Mutations in an antibody Fv against a bacterial transposon-transfer assisting protein

The target is a bacterial transposon-transfer assisting protein, or possibly one domain of it. The site is mostly helical, mixing hydrophobic and charged side chains, with loops from near both ends of the chain alongside.

Target sequence: MGQFNFEETNLICCYRKKTRADTVAAITAALPHMETEIQELAERTAEKLKKLTEDEFAGLVFLPAEDME

Starting Fv: VH: QVQLVQSGAEVKKPGASVKVSCKGSGYTFTGQDIHWVRQAPGQRLEWIGEIDPGSGYTRYNQKFKGRVTLTVDISASTAYMELSSLRSEDTAVYYCARENFNIFAFDIWGQGTLVTVSS VL: DVVMTQSPLSLPVTPGEPASISCRSSQSPVYGKIRSLVNWYLQKPGQSPQLLIYGASNRFSGVPDRFSGSGSGTDFTLKISRVEAEDVGVYYCMQMLFLSYTFGQGTKVEIK

Backbone model:
């Protein structure tokens, strides 16, 4: 079951698509627009996502984020 | 039983380095992040950084960037924190803690390692 | 950077009486769905911190039901309905906000 830390789950929630493959693609496409400190987190998050099957990805359930705005 | 056991107290001179170990047992070591937190005498807890034992990726509090290095030895189920260029204000108890990925909280803490930096 | 401010910093209580500790985040508004969590830890004298409450209001396994947490946004509260002698120690709130992990100053609870 999803073995992502707090920061990785935030990143996934921001870029989540229907499939794991599309989610990885979305994160990767966003990398050039990220601040440097976030790029390393996003790269490792994408690498961890690539280790999942699509069924494992579909089963990921994260607690809802609390809106700050 | 899930536990984190840290190395013993250290006494160091200013300018030296210290390396604290944190051995995990009773759970899959590579499945959870290890965080490091310190507490100077009479002060609040302060986050130092984290390491993913499965990949070796690290993140550091900018206050310590350049002086702290987090590593793991997977075969020994042990995380290490090395702090260099020690100053007297680095005197503190240093804790390792496990981030539980189901609740995003530090659910298991090591017993703490007192590092004393004195001339 | 986020600053977590606890109140009070010292809280002497009579056994059996309630206690209430507040924690306030200095967080400015953030855009999008940024996850933010507040956890509560107790550090008993001579011990490592231990988790009491996660996600603002969830008791960790084994924590007595006299402990409760509440709050959202920038204001969070830990309550102890009836303080017992074993509850003495320093209580810390901690916020996990994207890329910013911050503990409050601590609230020392002691029996009078």

All structures and effects on binding described here are computed, not measured. Numbering runs sequentially along each chain rather than by an antibody scheme. Each variant is built on and compared with the baseline, the best design so far, and its mutations carry forward only if it becomes the new baseline.

1. The first variant is light-chain I34F/Y101F. Ile34 in CDR-L1 grazes target Asn10, while Tyr101 in CDR-L3 lies against target Phe6 and hydrogen-bonds to Glu7. The pair is expected to help and becomes the baseline. Phe34 spreads over target Asn10, Leu11 and Cys14, and Phe101 keeps its packing without the hydrogen bond. Broader coverage of the helix plausibly outweighs that loss, though neither mutation is tested alone.

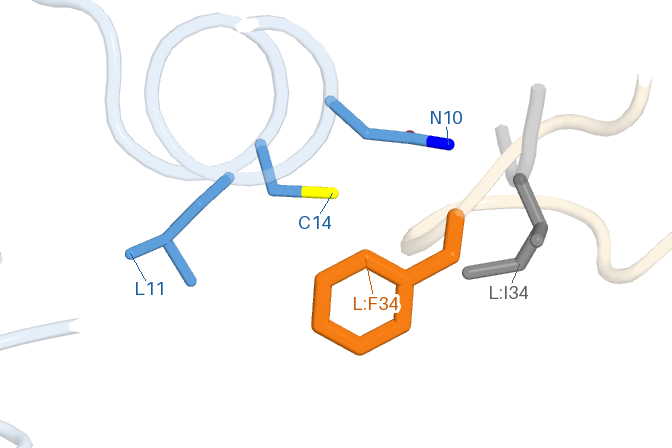
Light-chain I34F beside target Asn10, Leu11 and Cys14, with the old side chain gray, the new one orange and target residues blue. The close-ups each come from a single predicted structure, whose polar contacts are dashed; the discussion ignores those that don't recur across predictions.

2. Heavy-chain F104Y adds a hydroxyl to a CDR-H3 ring that sits among target Asn5, Phe6, Thr9 and Leu63. Predicted binding is about the same. Tyrosine meets the same residues, suggesting that the ring does the work.

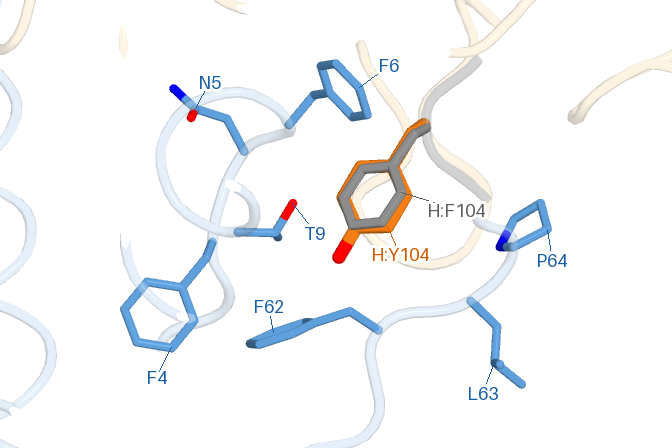
Heavy-chain F104Y among target Asn5, Phe6, Thr9 and Leu63.

3. Here heavy-chain F104Y joins light-chain R35K/L99F. Phe104 has the contacts just described, the Arg35 backbone hydrogen-bonds to target Asn10, and Leu99 touches target Ile38. The combination is expected to make little difference. Tyr104 gains a hydrogen bond to target Thr9, Lys35 a salt bridge to target Asp67, and Phe99 contact with target Glu37. The new polar interactions may only repay the cost of displacing water.

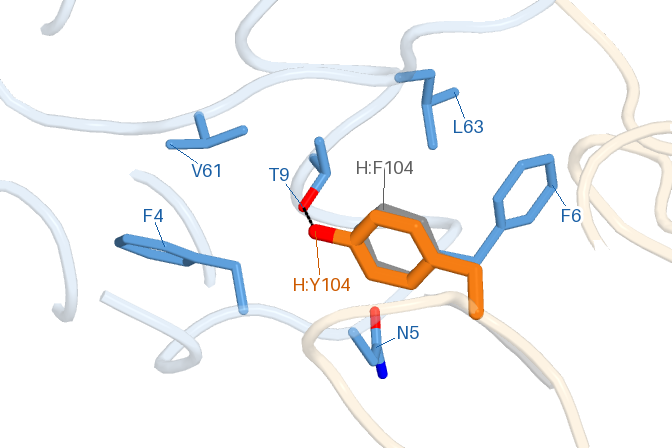
Heavy-chain F104Y with target Asn5, Phe6, Thr9 and Leu63.

4. Heavy-chain N102V comes with light-chain F101N. Asn102 only brushes target Gly2, whereas Phe101 rests on target Phe6 and Glu7. This variant is expected to be a weaker binder. Val102 scarcely reaches target Leu63, and Asn101 keeps just a marginal contact with target Glu7. Removing an aromatic neighbor of target Phe6 is the likelier cause, although the valine could contribute.

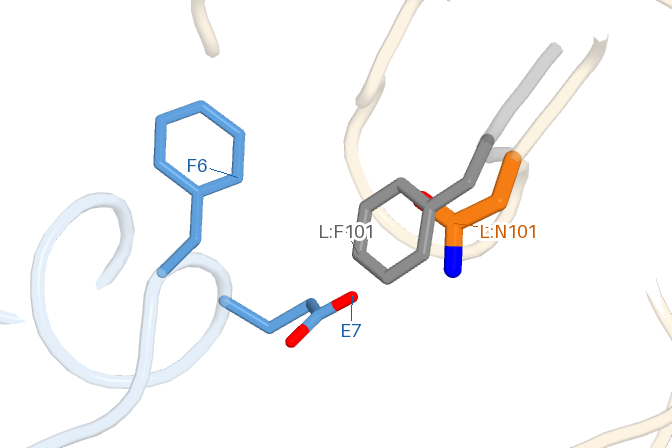
Light-chain F101N next to target Phe6 and Glu7.

5. Heavy-chain R59G and light-chain F34N replace an arginine salt-bridged to target Glu7 and the ring covering target Asn10, Leu11 and Cys14. Together they are expected to hurt. Gly59 makes no lasting contact, and Asn34 offers only a hydrogen bond to target Asn10. Either the missing charge pair or the lost hydrophobic cover could be responsible.

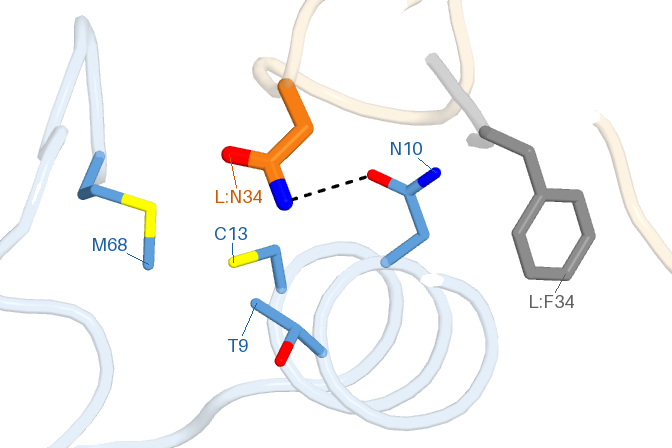
Light-chain F34N near target Thr9, Asn10 and Cys13, with the old binder laid onto the new pose.

6. Heavy-chain D33S/D52Q/E99N neutralizes three acids. Asp33 hydrogen-bonds to target Asn5, Asp52 pairs with target Arg44, and Glu99 lies against target Asn5 while hydrogen-bonding to the Phe6 backbone. Asp52 and Glu99 also sit near target Glu8 and Glu7, respectively. The result is expected to be a far weaker binder. No reliable pose emerges, so new contacts cannot be read. Presumably the acids' interactions are collectively worth more than any relief from charge repulsion.

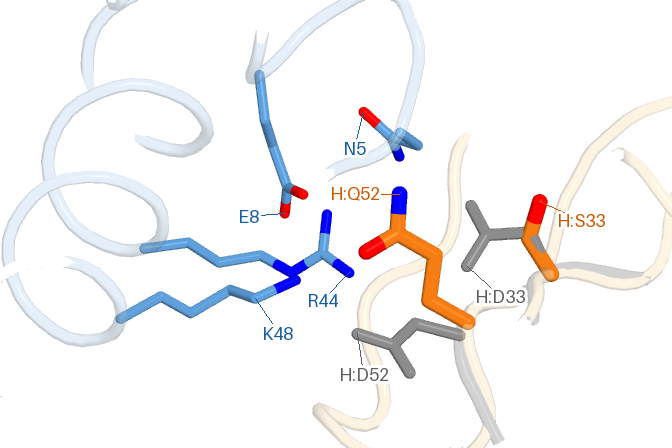
Heavy-chain D33S/D52Q laid onto the earlier design's pose, with target Asn5, Glu8, Arg44 and Lys48.

7. Heavy-chain F104Y is now paired with light-chain L37Y. Both original residues touch target Phe6, and Leu37 also meets target Pro64. No real change in binding is expected. Tyr104 hydrogen-bonds to target Thr9, while Tyr37 contacts target Phe6, Leu63 and Ala65 and hydrogen-bonds to the Leu63 backbone. These hydroxyls may simply be exchanging water for comparable partners.

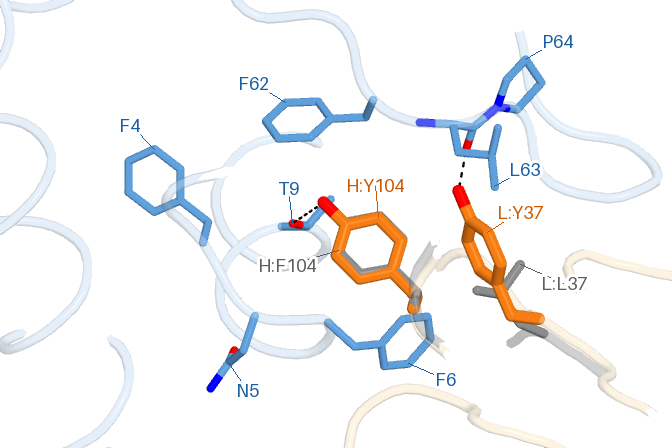
Heavy-chain F104Y and light-chain L37Y around target Phe6, Thr9, Leu63 and Pro64.

8. Light-chain L37Y alone replaces the leucine lying against target Phe6 and Pro64. It is expected to neither help nor hurt. The tyrosine keeps target Phe6 and trades Pro64 for Leu63, apparently an even exchange.

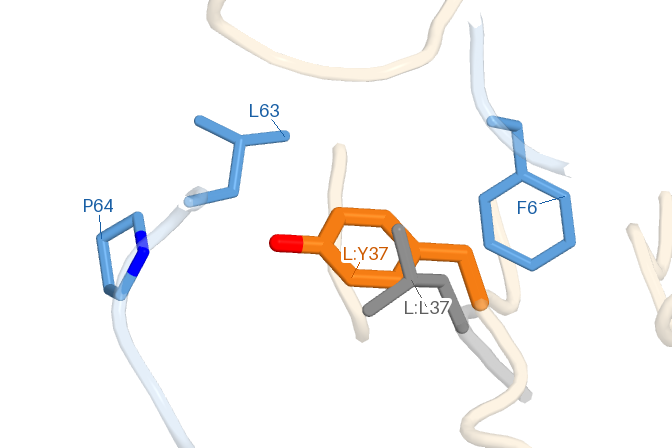
Light-chain L37Y beside target Phe6, Leu63 and Pro64.

9. Light-chain L97S changes a CDR-L3 leucine that hardly reaches target Phe6. The variant is expected to be a stronger binder and takes over as the baseline. Serine is just as peripheral, and some packing elsewhere disappears, so the contacts do not explain the gain. An effect on loop conformation is one possibility.

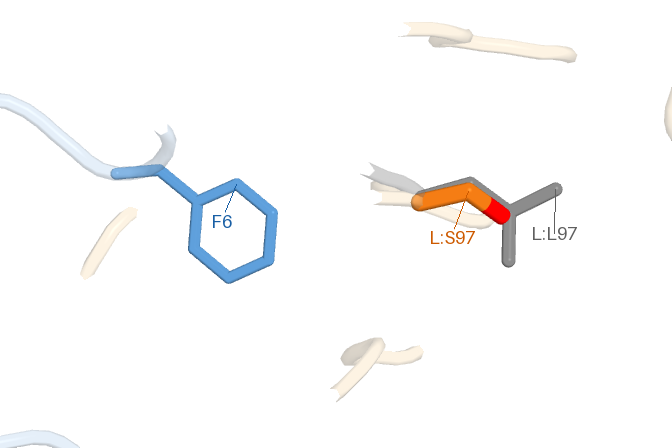
Light-chain L97S with target Phe6.

10. Heavy-chain Y57D puts an acid in place of the CDR-H2 ring resting on target Arg44. Binding is expected to stay much as it is. Asp57 still lies against that arginine but forms no salt bridge. Heavy-chain Asp52 gains one with target Lys48, while heavy-chain Asn102 loses a hydrogen bond to target Gly2, so the changes may cancel.

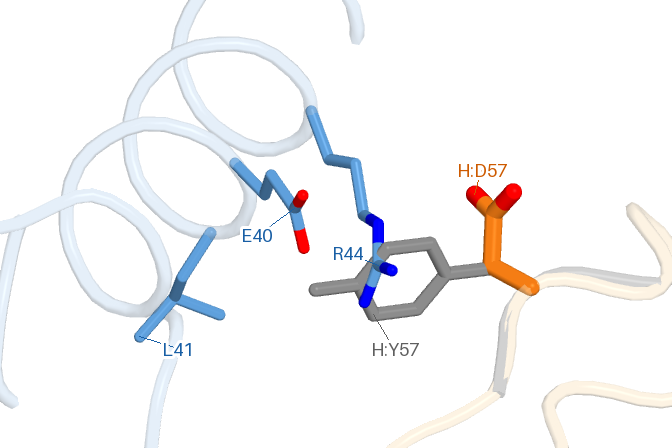
Heavy-chain Y57D near target Glu40, Leu41 and Arg44.

11. Heavy-chain F104M accompanies light-chain F98G/L99H. Phe104 contacts target Asn5, Phe6, Thr9 and Leu63; Phe98 spans target Glu7, Asn10, Leu11, Ile38 and Leu41; and Leu99 touches target Glu37. These mutations are expected to hurt badly, and the complex cannot be modelled with confidence. Stripping two central rings probably removes too much packing, and glycine may also loosen CDR-L3.

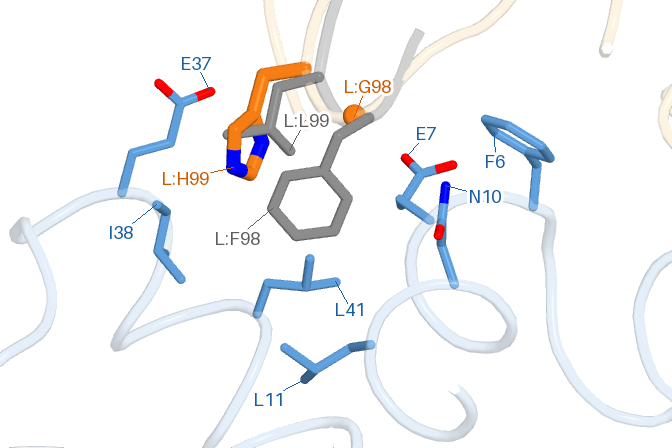
Light-chain F98G/L99H laid onto the earlier design's pose, with target Glu7, Asn10, Glu37, Ile38 and Leu41.

12. Light-chain R35W/F98V alters that same Phe98 along with Arg35, which now hydrogen-bonds to target Asn10 and to the backbone of Leu63 and Pro64. A stronger binder is expected, and this becomes the baseline. Trp35 lies on target Phe6, Asn10 and Cys13, keeping its backbone bond to Asn10. Val98 retains target Asn10, Ile38 and Leu41, and light-chain Phe34 now reaches Ile38 too. Better hydrophobic fit is a reasonable explanation, but the credit cannot be divided.

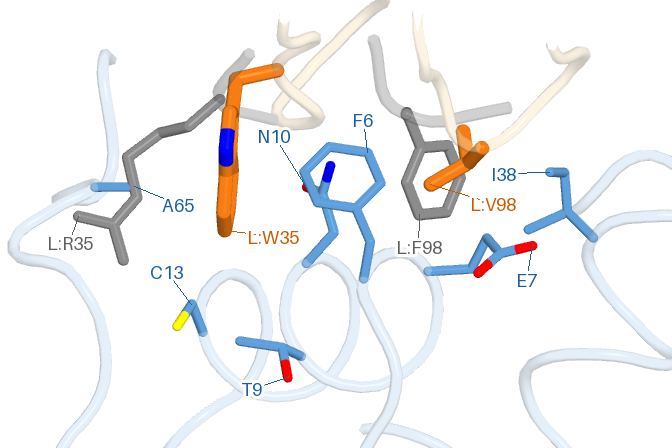
Light-chain R35W/F98V with target Phe6, Asn10, Cys13 and Ile38.

13. Heavy-chain G31Y and light-chain L99Y replace a glycine that skims target Gly2 and a leucine against target Ile38. The variant is expected to bind about as well as the baseline. Tyr31 remains at the fringe, while Tyr99 keeps target Ile38 and hydrogen-bonds to Glu35. That bond may be too exposed to add much.

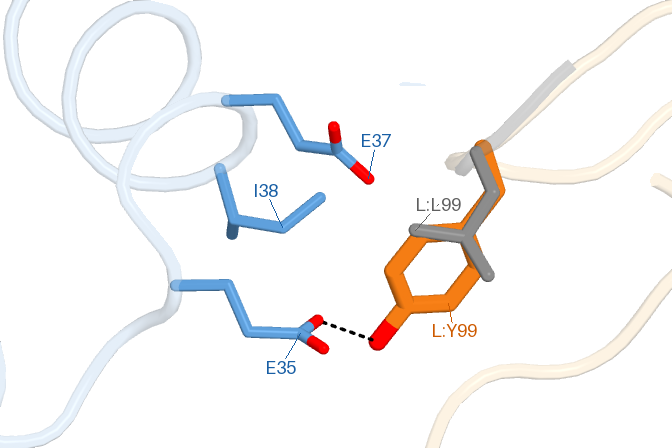
Light-chain L99Y beside target Glu35, Glu37 and Ile38.

14. In light-chain K33R/F34I/L99S, the original Lys33 touches target Cys14, Phe34 covers target Asn10, Leu11, Cys14 and Ile38, and Leu99 also meets Ile38. The set is expected to hurt. Arg33 adds a hydrogen bond to the target Cys14 backbone, but Ile34 loses target Leu11 and Ile38, and Ser99 has no persistent partner. Light-chain Val98 also leaves target Ile38, so uncovering this hydrophobic patch is the likely cost.

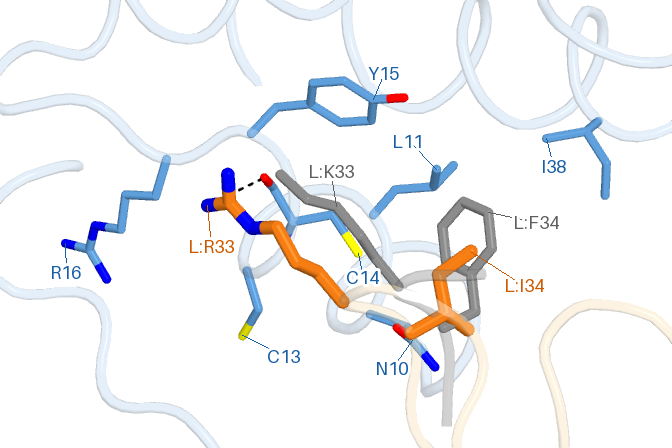
Light-chain K33R/F34I near target Asn10, Leu11, Cys14 and Ile38.

15. Heavy-chain Q32L/S55D is combined with light-chain W35R. Neither Gln32 nor Ser55 consistently touches the target, while Trp35 rests on target Phe6, Asn10 and Cys13. The mutations are expected to help, and all three enter the baseline. Leu32 remains out of contact, Asp55 and heavy-chain Asp52 both form salt bridges to target Arg44, and Arg35 pairs with target Glu66 and touches Leu63. Improved charge matching probably accounts for the gain, though no mutation is isolated.

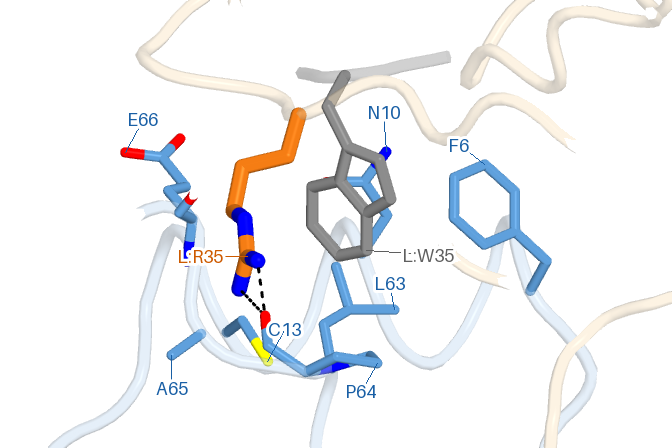
Light-chain W35R with target Phe6, Asn10, Leu63 and Glu66.

16. Heavy-chain E99T comes with light-chain K33M. Glu99 lies against target Asn5 and hydrogen-bonds to the Phe6 backbone, while Lys33 now only grazes target Cys14. A much weaker binder is expected. Met33 settles against that cysteine, but Thr99 loses stable contact with the target. Threonine is probably too short to reach the backbone, a reading consistent with asparagine at this position in variant 6.

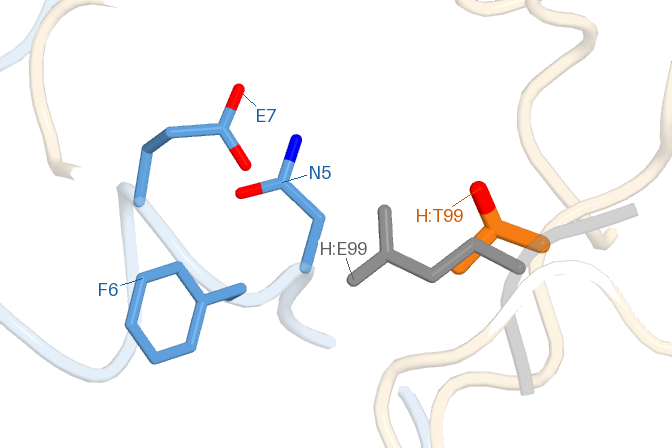
Heavy-chain E99T beside target Asn5, Phe6 and Glu7.

17. Heavy-chain D33P and light-chain V98A change the aspartate hydrogen-bonded to target Asn5 and the valine against target Ile38. The pair is expected to hurt severely. Both new residues make only glancing contacts, although heavy-chain Glu50 picks up a hydrogen bond to target Asn5. The missing aspartate bond, backbone strain from proline and reduced packing could each contribute.

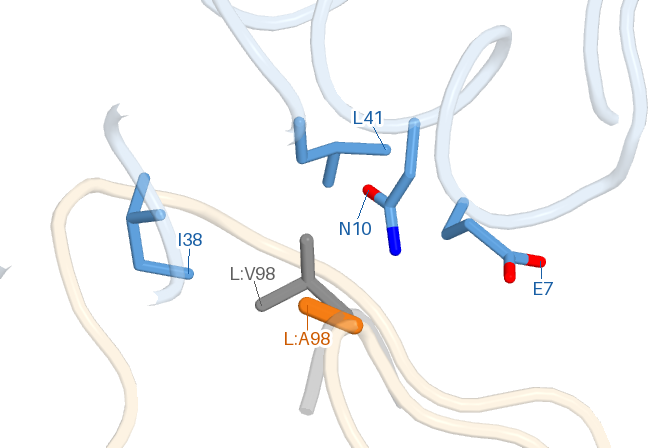
Light-chain V98A among target Glu7, Asn10, Ile38 and Leu41.

The best design overall is variant 15, which is expected to be a far stronger binder than the starting Fv and has a confidently predicted interface. It carries heavy-chain Q32L/S55D and light-chain I34F/L97S/F98V/Y101F, with light-chain position 35 back at its original arginine.

Final Fv: VH: QVQLVQSGAEVKKPGASVKVSCKGSGYTFTGLDIHWVRQAPGQRLEWIGEIDPGDGYTRYNQKFKGRVTLTVDISASTAYMELSSLRSEDTAVYYCARENFNIFAFDIWGQGTLVTVSS VL: DVVMTQSPLSLPVTPGEPASISCRSSQSPVYGKFRSLVNWYLQKPGQSPQLLIYGASNRFSGVPDRFSGSGSGTDFTLKISRVEAEDVGVYYCMQMSVLSFTFGQGTKVEIK

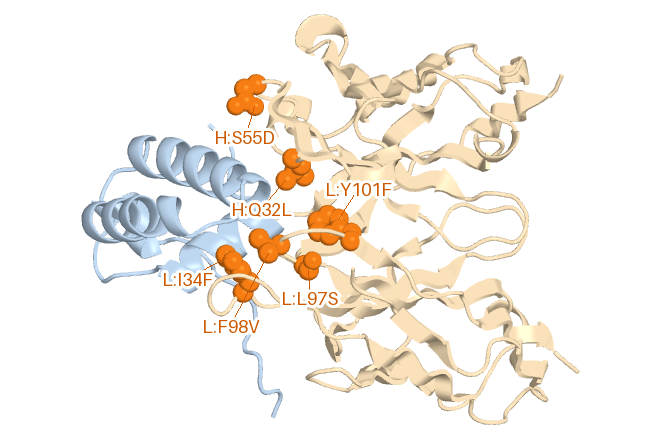
The whole final complex, with the target pale blue, the binder pale orange and side chains that differ from the start as orange spheres.

The predictions favor a binder that holds the target's Asn5 and Phe6 with both hydrogen bonds and packing. Heavy-chain Asp33 and Glu99 supply the bonds, and every variant replacing either is expected to be far weaker, though always with other mutations present. Around them, heavy-chain Phe101 and Phe104 and light-chain Leu37, Met96 and Phe101 provide nonpolar surface against the target's N-terminal stretch.

Over target Leu11, Cys14 and Ile38, the favored light-chain arrangement is an aromatic ring at 34, a hydrophobic side chain at 98, where valine suffices, and leucine or a phenylalanine or tyrosine ring at 99. Serine is preferred to leucine at light-chain 97, for reasons the contacts leave open. At the edges, the predictions favor complementary charges: heavy-chain Asp52 and Asp55 at target Arg44, heavy-chain Arg59 at target Glu7 and Glu37, and light-chain Arg35 at target Glu66. Extra tyrosine hydroxyls bring no expected benefit. The changes to avoid are removing the heavy-chain acids at 33 and 99, and cutting the hydrophobic side chains at light-chain 34, 98, 99 and 101 down to tiny or small polar ones.